A restriction endonuclease from Glycomyces, or possibly one domain of it, offers a mixed surface at the site considered here. A strand lies beside several loops, and backbone groups that can hydrogen-bond sit among arginines and small nonpolar patches of proline, leucine, valine and alanine. A binder must therefore do three things at once: answer positive charge, satisfy exposed polar groups, and cover greasy patches without leaving gaps. The candidate is a helical minibinder of 94 residues. Every structure and every verdict on binding below comes from computation, not from an experiment.

Target sequence: MIPDELMSIAILLRHRNDIDARIADIVGRPVASGHLSDWIAAAIFDIELEPGANKAVDGRFRSGPLAGRTVNVKHYTRNQGLLDMTDAEELDYYLVMTGPRGAAAGSAGAHRHWSIDHVYLFDAQELYADLLDHMRRIGVATSLRVEQWRQAEIHPRAVKPLLRLSAEQTAALDQFRTGA
Starting binder sequence: SYFREQFEILKKAWQKVKQLVRQNPKDPKARQKLMSQLLDKALDYIAEKYGLDPEKLEKLLKALAKDGDFIDVFVGSENLDDALELIVDLYNNR

The two are predicted to dock like this:
């Protein structure tokens, strides 16, 4: 069940982005962002967050076709093809939210907008196996192929998604879209 | 202003490293050395501009300088703003 507070958070984040942009224009540097991605993902995807015990796992899905499966949640301002990965057998999925594609909005780049324009779900063990088969390194900046990102996308466009979204989940994610 | 001046200095260094890295596609040691020198130069700027912990950032940058995938994306960025944003995103997801 997506909580009623999610809409309030989306509205507040839109106002915060505007306020942060105005402050950044005055100070000449971006305002630091809070760590909201885990909570938002938990609300939309019904993830039970598991505090602090295992750095590779942020939580578990509580319901749906992935119930009981573990997940690590990421948020990137832009999708630049890199994923922070660890080699953890207990991790089932990476859930990755990104802002818009495309170049930074301007040379004045004094602020960073927090948004969700694309969501990707990766089978973590499948990725590990693929990287090992191709003798690729796993680490803080692991490169995934463009096709791997395309196949992993579950929102707004999906080819063969690992998780199909409900209308409610889609509407919830759209509240965080650039321009929403 | 201070950040604009430092950004322009860093941009020139980044453009030079971008050129040299692309001229040495099969020499990982040369590419890593060039990236290490650039990121050492950028450390204080990034930490100050984005309000990051300098010790935590330094550890991240040392790891990134040795990472061929990172080097490729960083020098392949359309502009320095995108390249620095990548570092900040990686910092925030650790």
């Amino acid at each position: 069940m997506i909580p009623d507070e999610l809409m309030s958070i989306a509205i507040l984040l839109r106002h915060r982005n505007d306020i942060d942009a105005r402050i950044a224009d005055i100070v000449g540097r971006p305002v630091a962002s809070g760590h909201l991605s885990d909570w938002i993902a938990a609300a939309i995807f019904d993830i039970e967050l598991e505090p602090g015990a295992n750095k590779a796992v942020d939580g578990r899905f509580r319901s749906g076709p992935l119930a009981g499966r573990t997940v690590n949640v990421k948020h990137y301002t832009r999708n630049q093809g890199l994923l922070d990965m660890t080699d953890a057998e207990e991790l089932d999925y990476y859930l990755v939210m990104t802002g818009p594609r495309g170049a930074a909005a301007g040379s004045a780049g004094a602020h960073r907008h927090w948004s969700i324009d694309h969501v990707y779900l990766f089978d973590a063990q499948e990725l590990y196996a693929d990287l090992l088969d191709h003798m690729r390194r796993i680490g803080v900046a692991t490169s995934l192929r463009v096709e791997q990102w395309r196949q992993a996308e579950i929102h707004p466009r999906a080819v063969k998604p690992l998780l199909r979204l409900s209308a409610e989940q889609t509407a919830a994610l759209d509240q965080f879209r650039t321009g929403a | 202003s201070y950040f604009r001046e430092q950004f322009e200095i860093l941009k020139k260094a980044w453009q030079k490293v971008k050129q040299l890295v692309r001229q040495n596609p099969k020499d990982p040691k040369a590419r890593q050395k060039l990236m290490s020198q650039l990121l050492d130069k950028a450390l204080d700027y990034i930490a100050e501009k984005y309000g990051l912990d300098p010790e935590k950032l330094e550890k991240l940058l040392k790891a990134l300088a040795k990472d061929g995938d990172f080097i490729d994306v960083f020098v392949g960025s359309e502009n320095l703003d995108d390249a620095l944003e990548l570092i900040v995103d990686l910092y925030n997801n650790r």

In the starting model, the binder's fifth helix does much of the work. Its Asp89 forms a salt bridge with target Arg112 and hydrogen-bonds to Thr77, through both that residue's side chain and its backbone. Its Asn93 lies against Lys74 and Tyr76, with its own backbone hydrogen-bonded to Lys74 and its side chain to the backbone of His75. Elsewhere, binder Asp69 pairs with target Arg136, Val73 covers Leu82, Leu60 meets Val140, and Lys49 and Tyr50 rest on Pro30. This design is the first parent, the running best against which each trial is judged.

The first trial makes the replacement Lys49His, in helix 2. It may render the binder, relative to the parent, about equally potent at binding the target, as far as the model can tell. Lys49 lies against target Pro30; His49 gives that up for a glancing approach to Ala108 and Gly109. The salt bridge between binder Asp89 and target Arg112 also disappears from the model, yet the ranking hardly moves. The likely reading is that the lysine's contact with proline contributes little. The parent is unchanged.

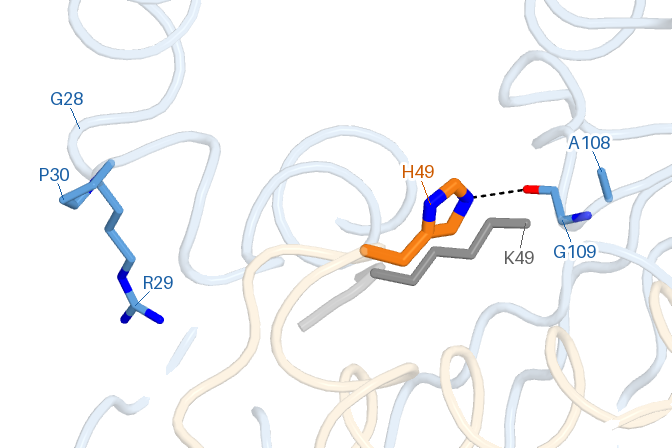
Lys49His in close-up, with the old side chain in gray, the new one in orange, and target residues including Arg29, Pro30 and Gly109 in blue. Each close-up shows one of several predicted models, with close polar atoms joined by dashes; the text follows the consensus of the predictions, so the two can differ.

The second trial makes a different replacement at the same position, Lys49Arg. Versus the parent, it is predicted to bind about equally well. Arginine keeps the positive charge, but its longer side chain settles on no part of the target, and the contact with Pro30 is gone. As with histidine, losing that contact costs little in the prediction, which suggests a tolerant position at the edge of the interface. The parent stays as it was.

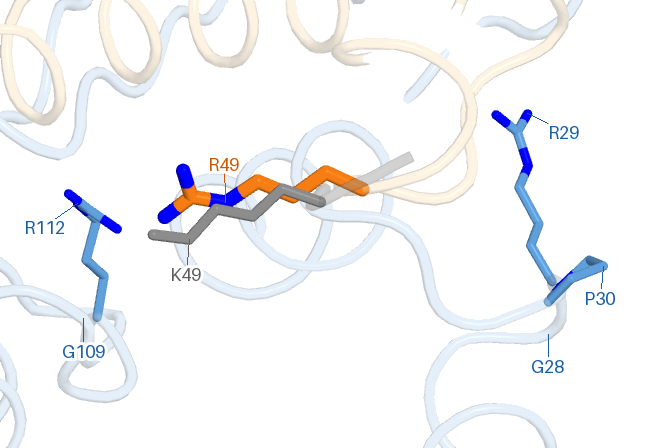
Lys49Arg in close-up, with target residues Arg29, Pro30 and Arg112 among those drawn.

The third trial combines Lys49Gln with Val73Pro, the latter in helix 4. The paired change seems to hurt, and by a wide margin, in the computed ranking. In the parent, Lys49 touches Pro30 and Val73 covers target Leu82. The variant yields no placement reliable enough for its new contacts to be read. Proline within a helix generally disturbs the helix's hydrogen bonding, so Val73Pro is a plausible cause, but the pair does not isolate it. Neither replacement is kept.

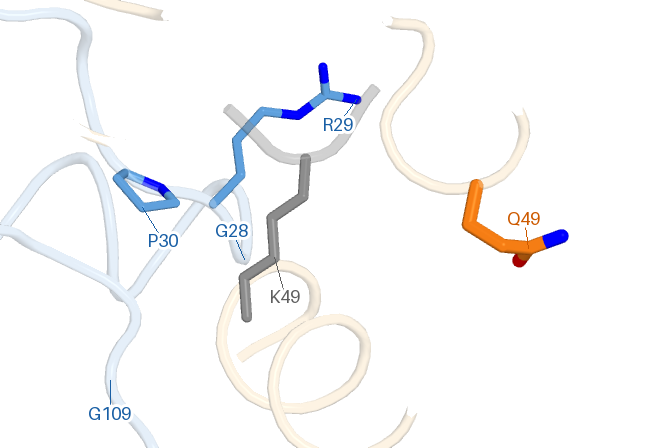
Lys49Gln in close-up, the variant laid onto the earlier design's pose, with target residues Arg29 and Pro30 among those drawn.

The fourth trial makes the replacement Ser36Ala, in helix 2. Predicted affinity for the Ser36Ala variant stays about the same. Neither the serine nor the alanine has a lasting contact with the target, so trading a small polar side chain for a small nonpolar one probably leaves the interface undisturbed. The parent stands.

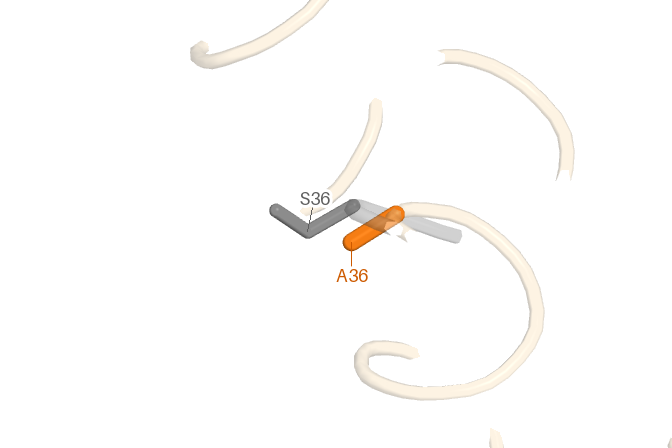
Ser36Ala in close-up, with no target residue near enough to be drawn.

The fifth trial makes the replacement Asn79Thr, in the loop before helix 5. It may render the binder, relative to the parent, about equally potent at binding the target, according to the model. Asn79 only grazes target Ala103 and Ala104, and Thr79 loses even that. So slight a contact presumably has little to give up. The parent is again unchanged.

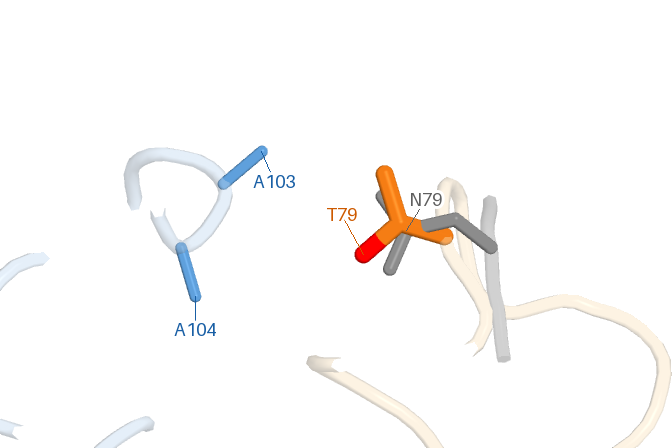
Asn79Thr in close-up, with target residues Ala103 and Ala104.

The sixth trial pairs Ser77Ala, in the same loop, with Asn93Leu, in helix 5. Versus the parent, the double variant is predicted to bind worse. Ser77 merely brushes target Gln80, and Ala77 does not hold even that. At position 93, leucine still lies against Lys74 and Tyr76, but the hydrogen bonds to Lys74 and to the backbone of His75 are both gone. Nearby, Leu90 gains contact with Val140, while Asp82 loses Ala103 and Asp89 loses its salt bridge with Arg112. Leucine's side chain cannot hydrogen-bond, which may explain part of the loss, though the two replacements are not separated. Neither is carried forward.

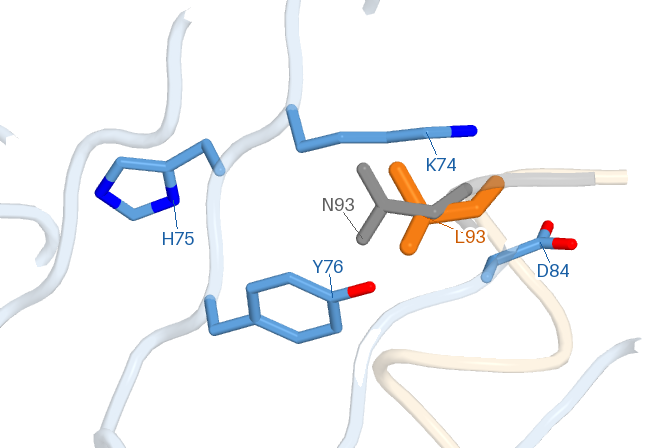
Asn93Leu in close-up, with target residues Lys74, His75, Tyr76 and Asp84.

The seventh trial makes the replacement Leu90His, in helix 5. The change seems to help, and by a large margin, in the computed ranking. Leu90 only skims Tyr76, Val140 and Ala141. His90 settles against Tyr76, Leu82, Asp84 and Ala141 and hydrogen-bonds to Asp84. Around it, Val73 gains contact with Gln80, Asn93 with Asp84, and Asp82 a salt bridge with Arg112, while Asp69 loses its hydrogen bond to the backbone of Ser143 and Asp82 its backbone bond to Gln80. A plausible reason is that histidine is both polar and aromatic, so it can answer the aspartate and still cover its nonpolar neighbors. Leu90His is kept, and the variant becomes the new parent.

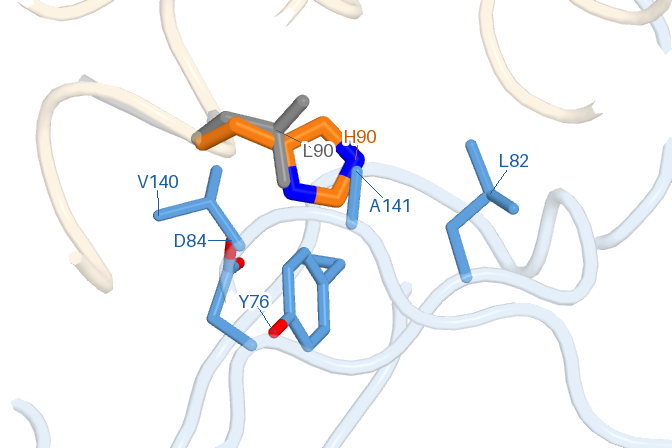
Leu90His in close-up, with target residues Tyr76, Leu82, Asp84, Val140 and Ala141.

The eighth trial returns to helix 2 with Lys49Arg, now in the histidine-bearing parent. Predicted affinity for the Lys49Arg variant stays about the same. Here Lys49 touches both Arg29 and Pro30. Arg49 keeps only the proline, while binder Phe3 moves into contact with Arg29. Both side chains are long and positively charged, which may be why the exchange matters so little. The parent keeps its lysine.

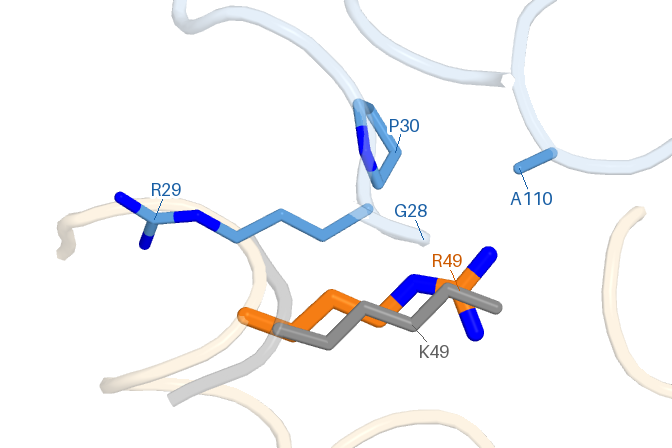
Lys49Arg in close-up, with target residues Arg29, Pro30 and Ala110 among those drawn.

The ninth trial pairs two loop replacements, Asp67Asn and Glu78Pro. Together they may render the binder, relative to the parent, more potent at binding the target, on the model's estimate. Asp67 forms a salt bridge with Arg137; Asn67 gives up that charge pairing, and its side chain hydrogen-bonds to the backbone of Val140 and Ala141 instead. Pro78 rests on Ala103 much as Glu78 does. Farther off, Asp89 gains a salt bridge with Arg112, Glu85 loses its own along with its contact with Thr77, and Asp82 loses one with Arg78. The new bonds made by the neutral amide may contribute, but the gain belongs to the pair. Both replacements are kept, and the parent now carries His90, Asn67 and Pro78.

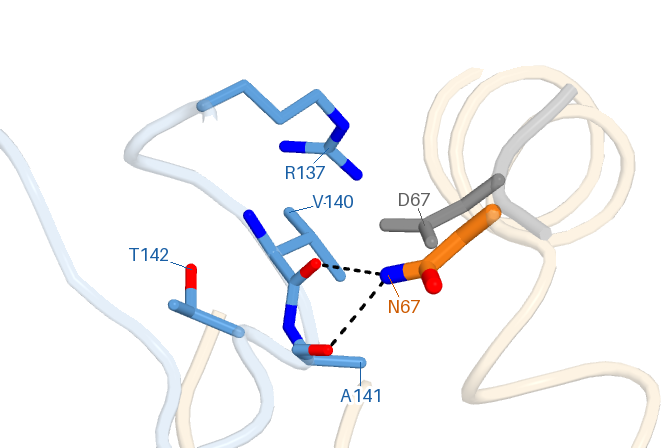
Asp67Asn in close-up, with target residues Arg137, Val140, Ala141 and Thr142.

The tenth trial pairs Asp82Ser with Asn93Trp, both in helix 5. Versus the parent, this variant is predicted to bind worse. Ser82 keeps the hydrogen bond to the backbone of Ala104 but loses the salt bridge with Arg112. Trp93 reaches Asp84 and Val140 but gives up Lys74, Tyr76 and both of asparagine's hydrogen-bonding partners. Some contacts appear elsewhere, including Tyr50 with Arg112, while Leu60 leaves Val140. Lost charge pairing and lost hydrogen bonds are both reasonable suspects, and the trial cannot divide the blame. The parent remains.

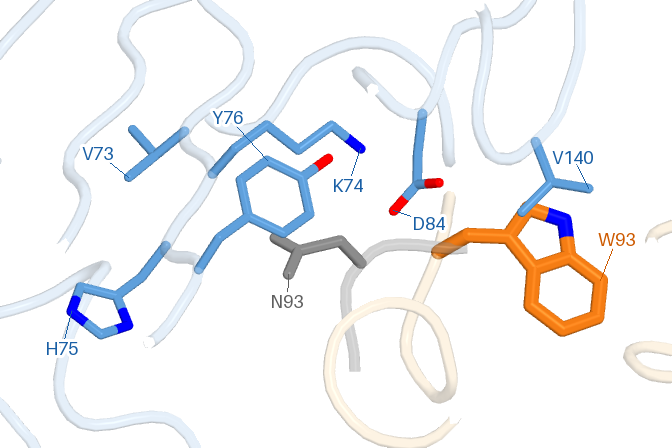
Asn93Trp in close-up, with target residues Lys74, His75, Tyr76, Asp84 and Val140 among those drawn.

The eleventh trial pairs Asp69Tyr, in helix 4, with Asn93His. The paired change seems to hurt, according to the prediction. His93 keeps every contact that Asn93 makes, including both hydrogen bonds. Tyr69 lies against Arg136 and Ser143, but a neutral side chain cannot replace the aspartate's salt bridge with Arg136. That makes the loss at position 69 the more visible suspect, though not a proven one. Neither replacement is kept.

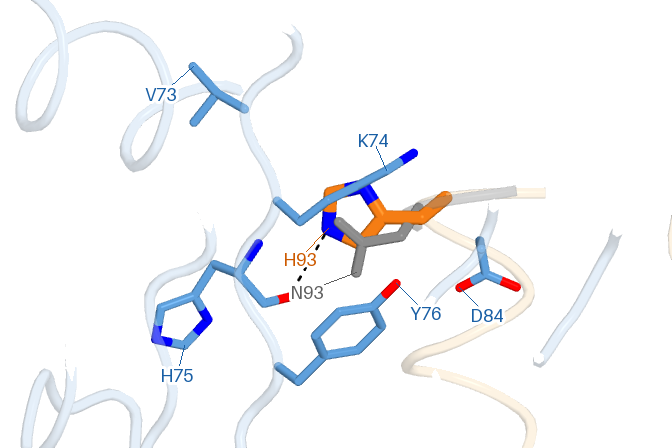
Asn93His in close-up, with target residues Lys74, His75, Tyr76 and Asp84 among those drawn.

The twelfth trial makes the replacement Leu86Tyr, in helix 5. Predicted affinity for the Leu86Tyr variant goes down. Leu86 lightly meets Gln80 and Arg112, whereas Tyr86 makes fuller contact with both and adds Leu82. Meanwhile Val73 loses Leu82, and His90 loses both Leu82 and Tyr76. The larger side chain may win its contacts at its neighbors' expense. Leu86 stays in the parent.

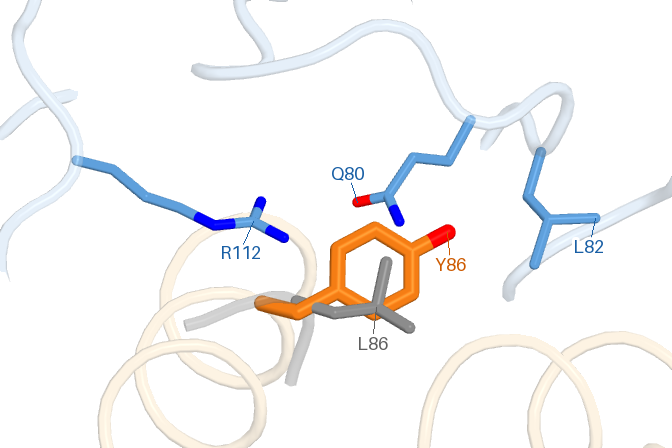
Leu86Tyr in close-up, with target residues Gln80, Leu82 and Arg112.

The thirteenth trial pairs Asn79Tyr with Asp89Phe. The double variant may render the binder, relative to the parent, far less potent at binding the target, in the model's view. Asn79 makes only slight contact with Gly106 and Ser107, but Asp89 holds Arg112 by a salt bridge and Thr77 by hydrogen bonds. The variant has no dependable modelled placement, so its contacts cannot be compared. Phenylalanine can supply neither the charge nor the hydrogen bonds, a likely but unisolated part of the loss. The parent is retained.

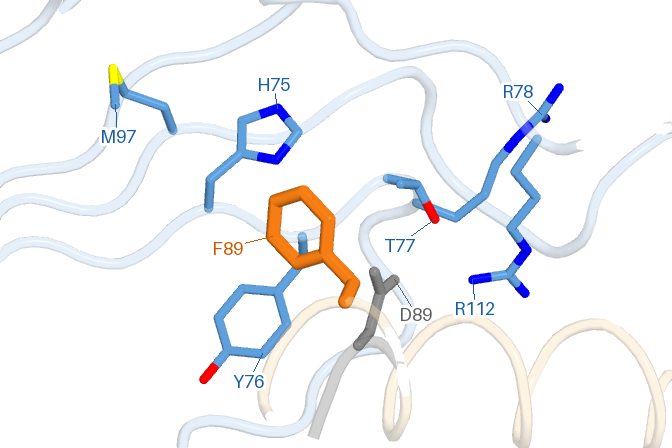
Asp89Phe in close-up, the variant laid onto the earlier design's pose, with target residues Tyr76, Thr77 and Arg112 among those drawn.

The fourteenth trial makes the replacement Leu86Phe. Versus the parent, it is predicted to bind worse. Phe86 lies against Gln80 and Leu82, and binder Asn92 gains a hydrogen bond to Ser33. These contacts look like gains, so they do not explain the lower ranking. The parent keeps leucine.

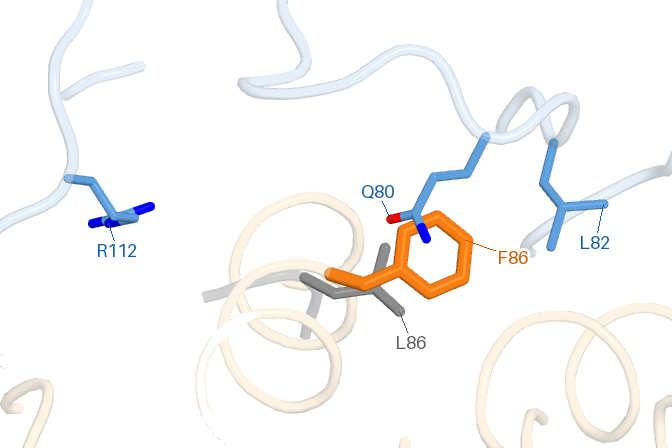
Leu86Phe in close-up, with target residues Gln80, Leu82 and Arg112.

The fifteenth trial pairs Glu85Asp with Asn93Ile, both in helix 5. The paired change seems to hurt severely, in the computed ranking. Asp85 stays against Arg112 and even forms a salt bridge with it. Ile93 touches only Asp84, without either hydrogen bond. The whole binder also shifts on the target, bringing Arg94 into salt bridges with Asp38 and Asp58. Isoleucine's inability to replace asparagine's side-chain hydrogen bond may matter, but the shift and the pairing blur the cause. Neither replacement is kept.

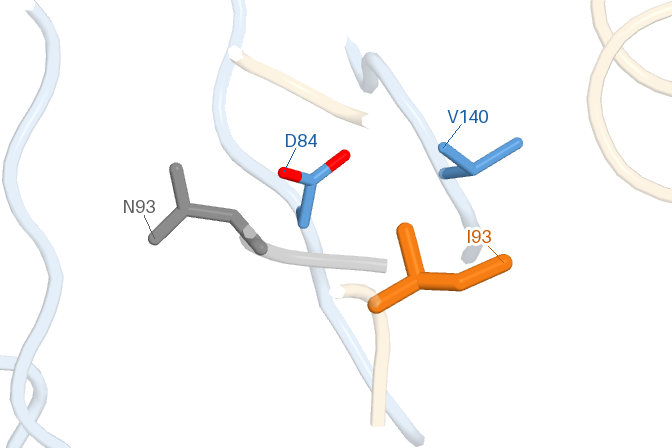
Asn93Ile in close-up, the old binder laid onto the new pose, with target residues Asp84 and Val140.

The sixteenth trial makes the replacement Asp89Leu. Predicted affinity for the Asp89Leu variant goes down. Leu89 still lies against Tyr76 and Thr77, but the salt bridge with Arg112 and the hydrogen bonds to Thr77 are gone. Glu85 picks up a hydrogen bond to Thr77, and His90 loses Tyr76. A nonpolar side chain probably cannot repay the lost polar contacts. Asp89 remains.

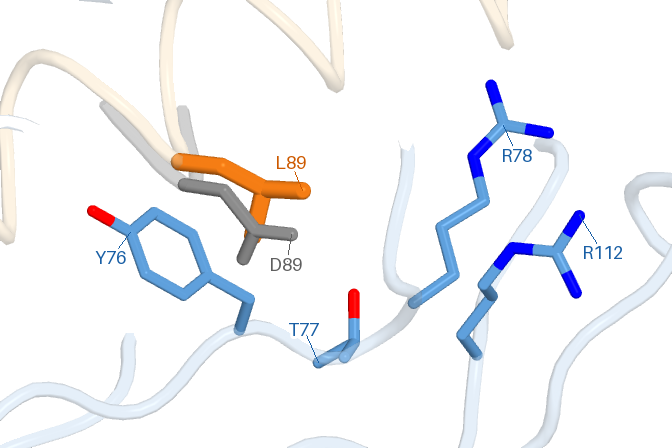
Asp89Leu in close-up, with target residues Tyr76, Thr77, Arg78 and Arg112.

The seventeenth trial pairs Lys49Gln with Ala63Trp, in helix 3. The double variant may render the binder, relative to the parent, less potent at binding the target, by the model's reckoning. Gln49 loses Arg29 and Pro30, and Trp63, placed where alanine touches nothing, only grazes Arg137. Leu86 gains Gln80, but Asp89 loses its salt bridge with Arg112. The large aromatic seems to earn little contact for its size, though the pair leaves the cause open. The parent stands.

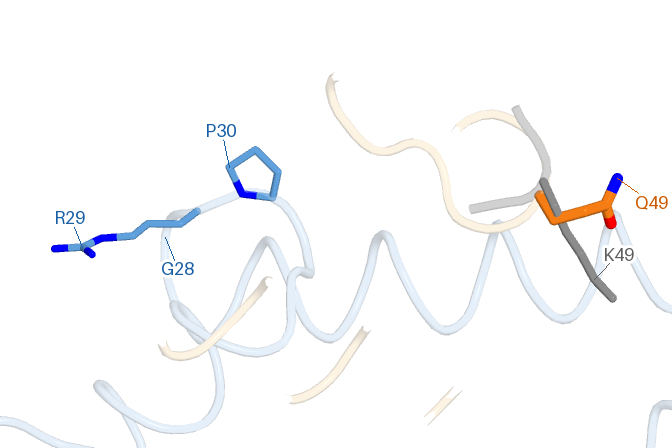
Lys49Gln in close-up, with target residues Gly28, Arg29 and Pro30.

The overall best is therefore the parent set by the ninth trial: the starting design with Leu90His, Asp67Asn and Glu78Pro. It is predicted to bind far better than the starting design, and its modelled interface is a confident one.

Final binder sequence: SYFREQFEILKKAWQKVKQLVRQNPKDPKARQKLMSQLLDKALDYIAEKYGLDPEKLEKLLKALAKNGDFIDVFVGSPNLDDALELIVDHYNNR

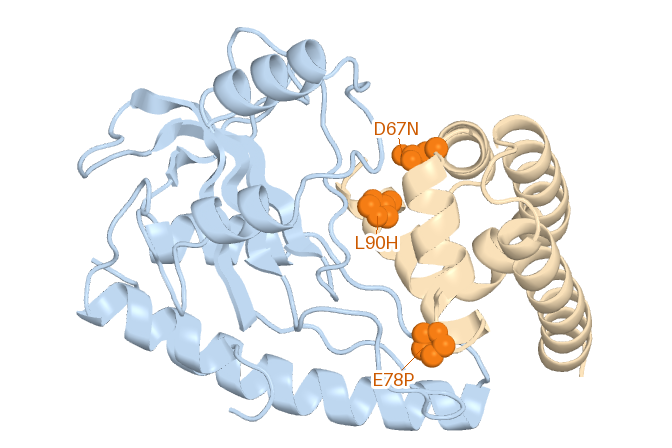
The whole final complex, with the target in pale blue, the binder in pale orange, and the side chains that differ from the start as orange spheres.

What the predictions favor is a helix 5 whose side chains match the target's polarity. Position 89 wants an acid for Arg112 and Thr77: leucine there ranks worse alone. The salt bridge is not the whole story, since Lys49His loses it at little cost. Position 90 favors histidine, which meets Asp84 and the nonpolar surface around it. At position 93, asparagine's hydrogen bonds to Lys74 and His75 look worth keeping; leucine, tryptophan and isoleucine lose them and histidine keeps them, but all four sit in losing pairs, so the evidence is indirect. Position 86 favors leucine over larger aromatics, even when those add contacts.

Around this helix, an acid at 69 for Arg136 and one at 82 for Arg112 seem worth retaining, as does a nonpolar, helix-compatible residue at 73 over Leu82, though each was tested only in a pair. Asparagine at 67 and proline at 78 are favored together, without separate credit. Position 49 tolerates lysine, arginine or histidine, while glutamine appears only in losing pairs. Ser36Ala and Asn79Thr change little. The things to avoid are nonpolar replacements that abandon charge or hydrogen bonds, proline within a contacting helix, and bulk added merely to touch more surface.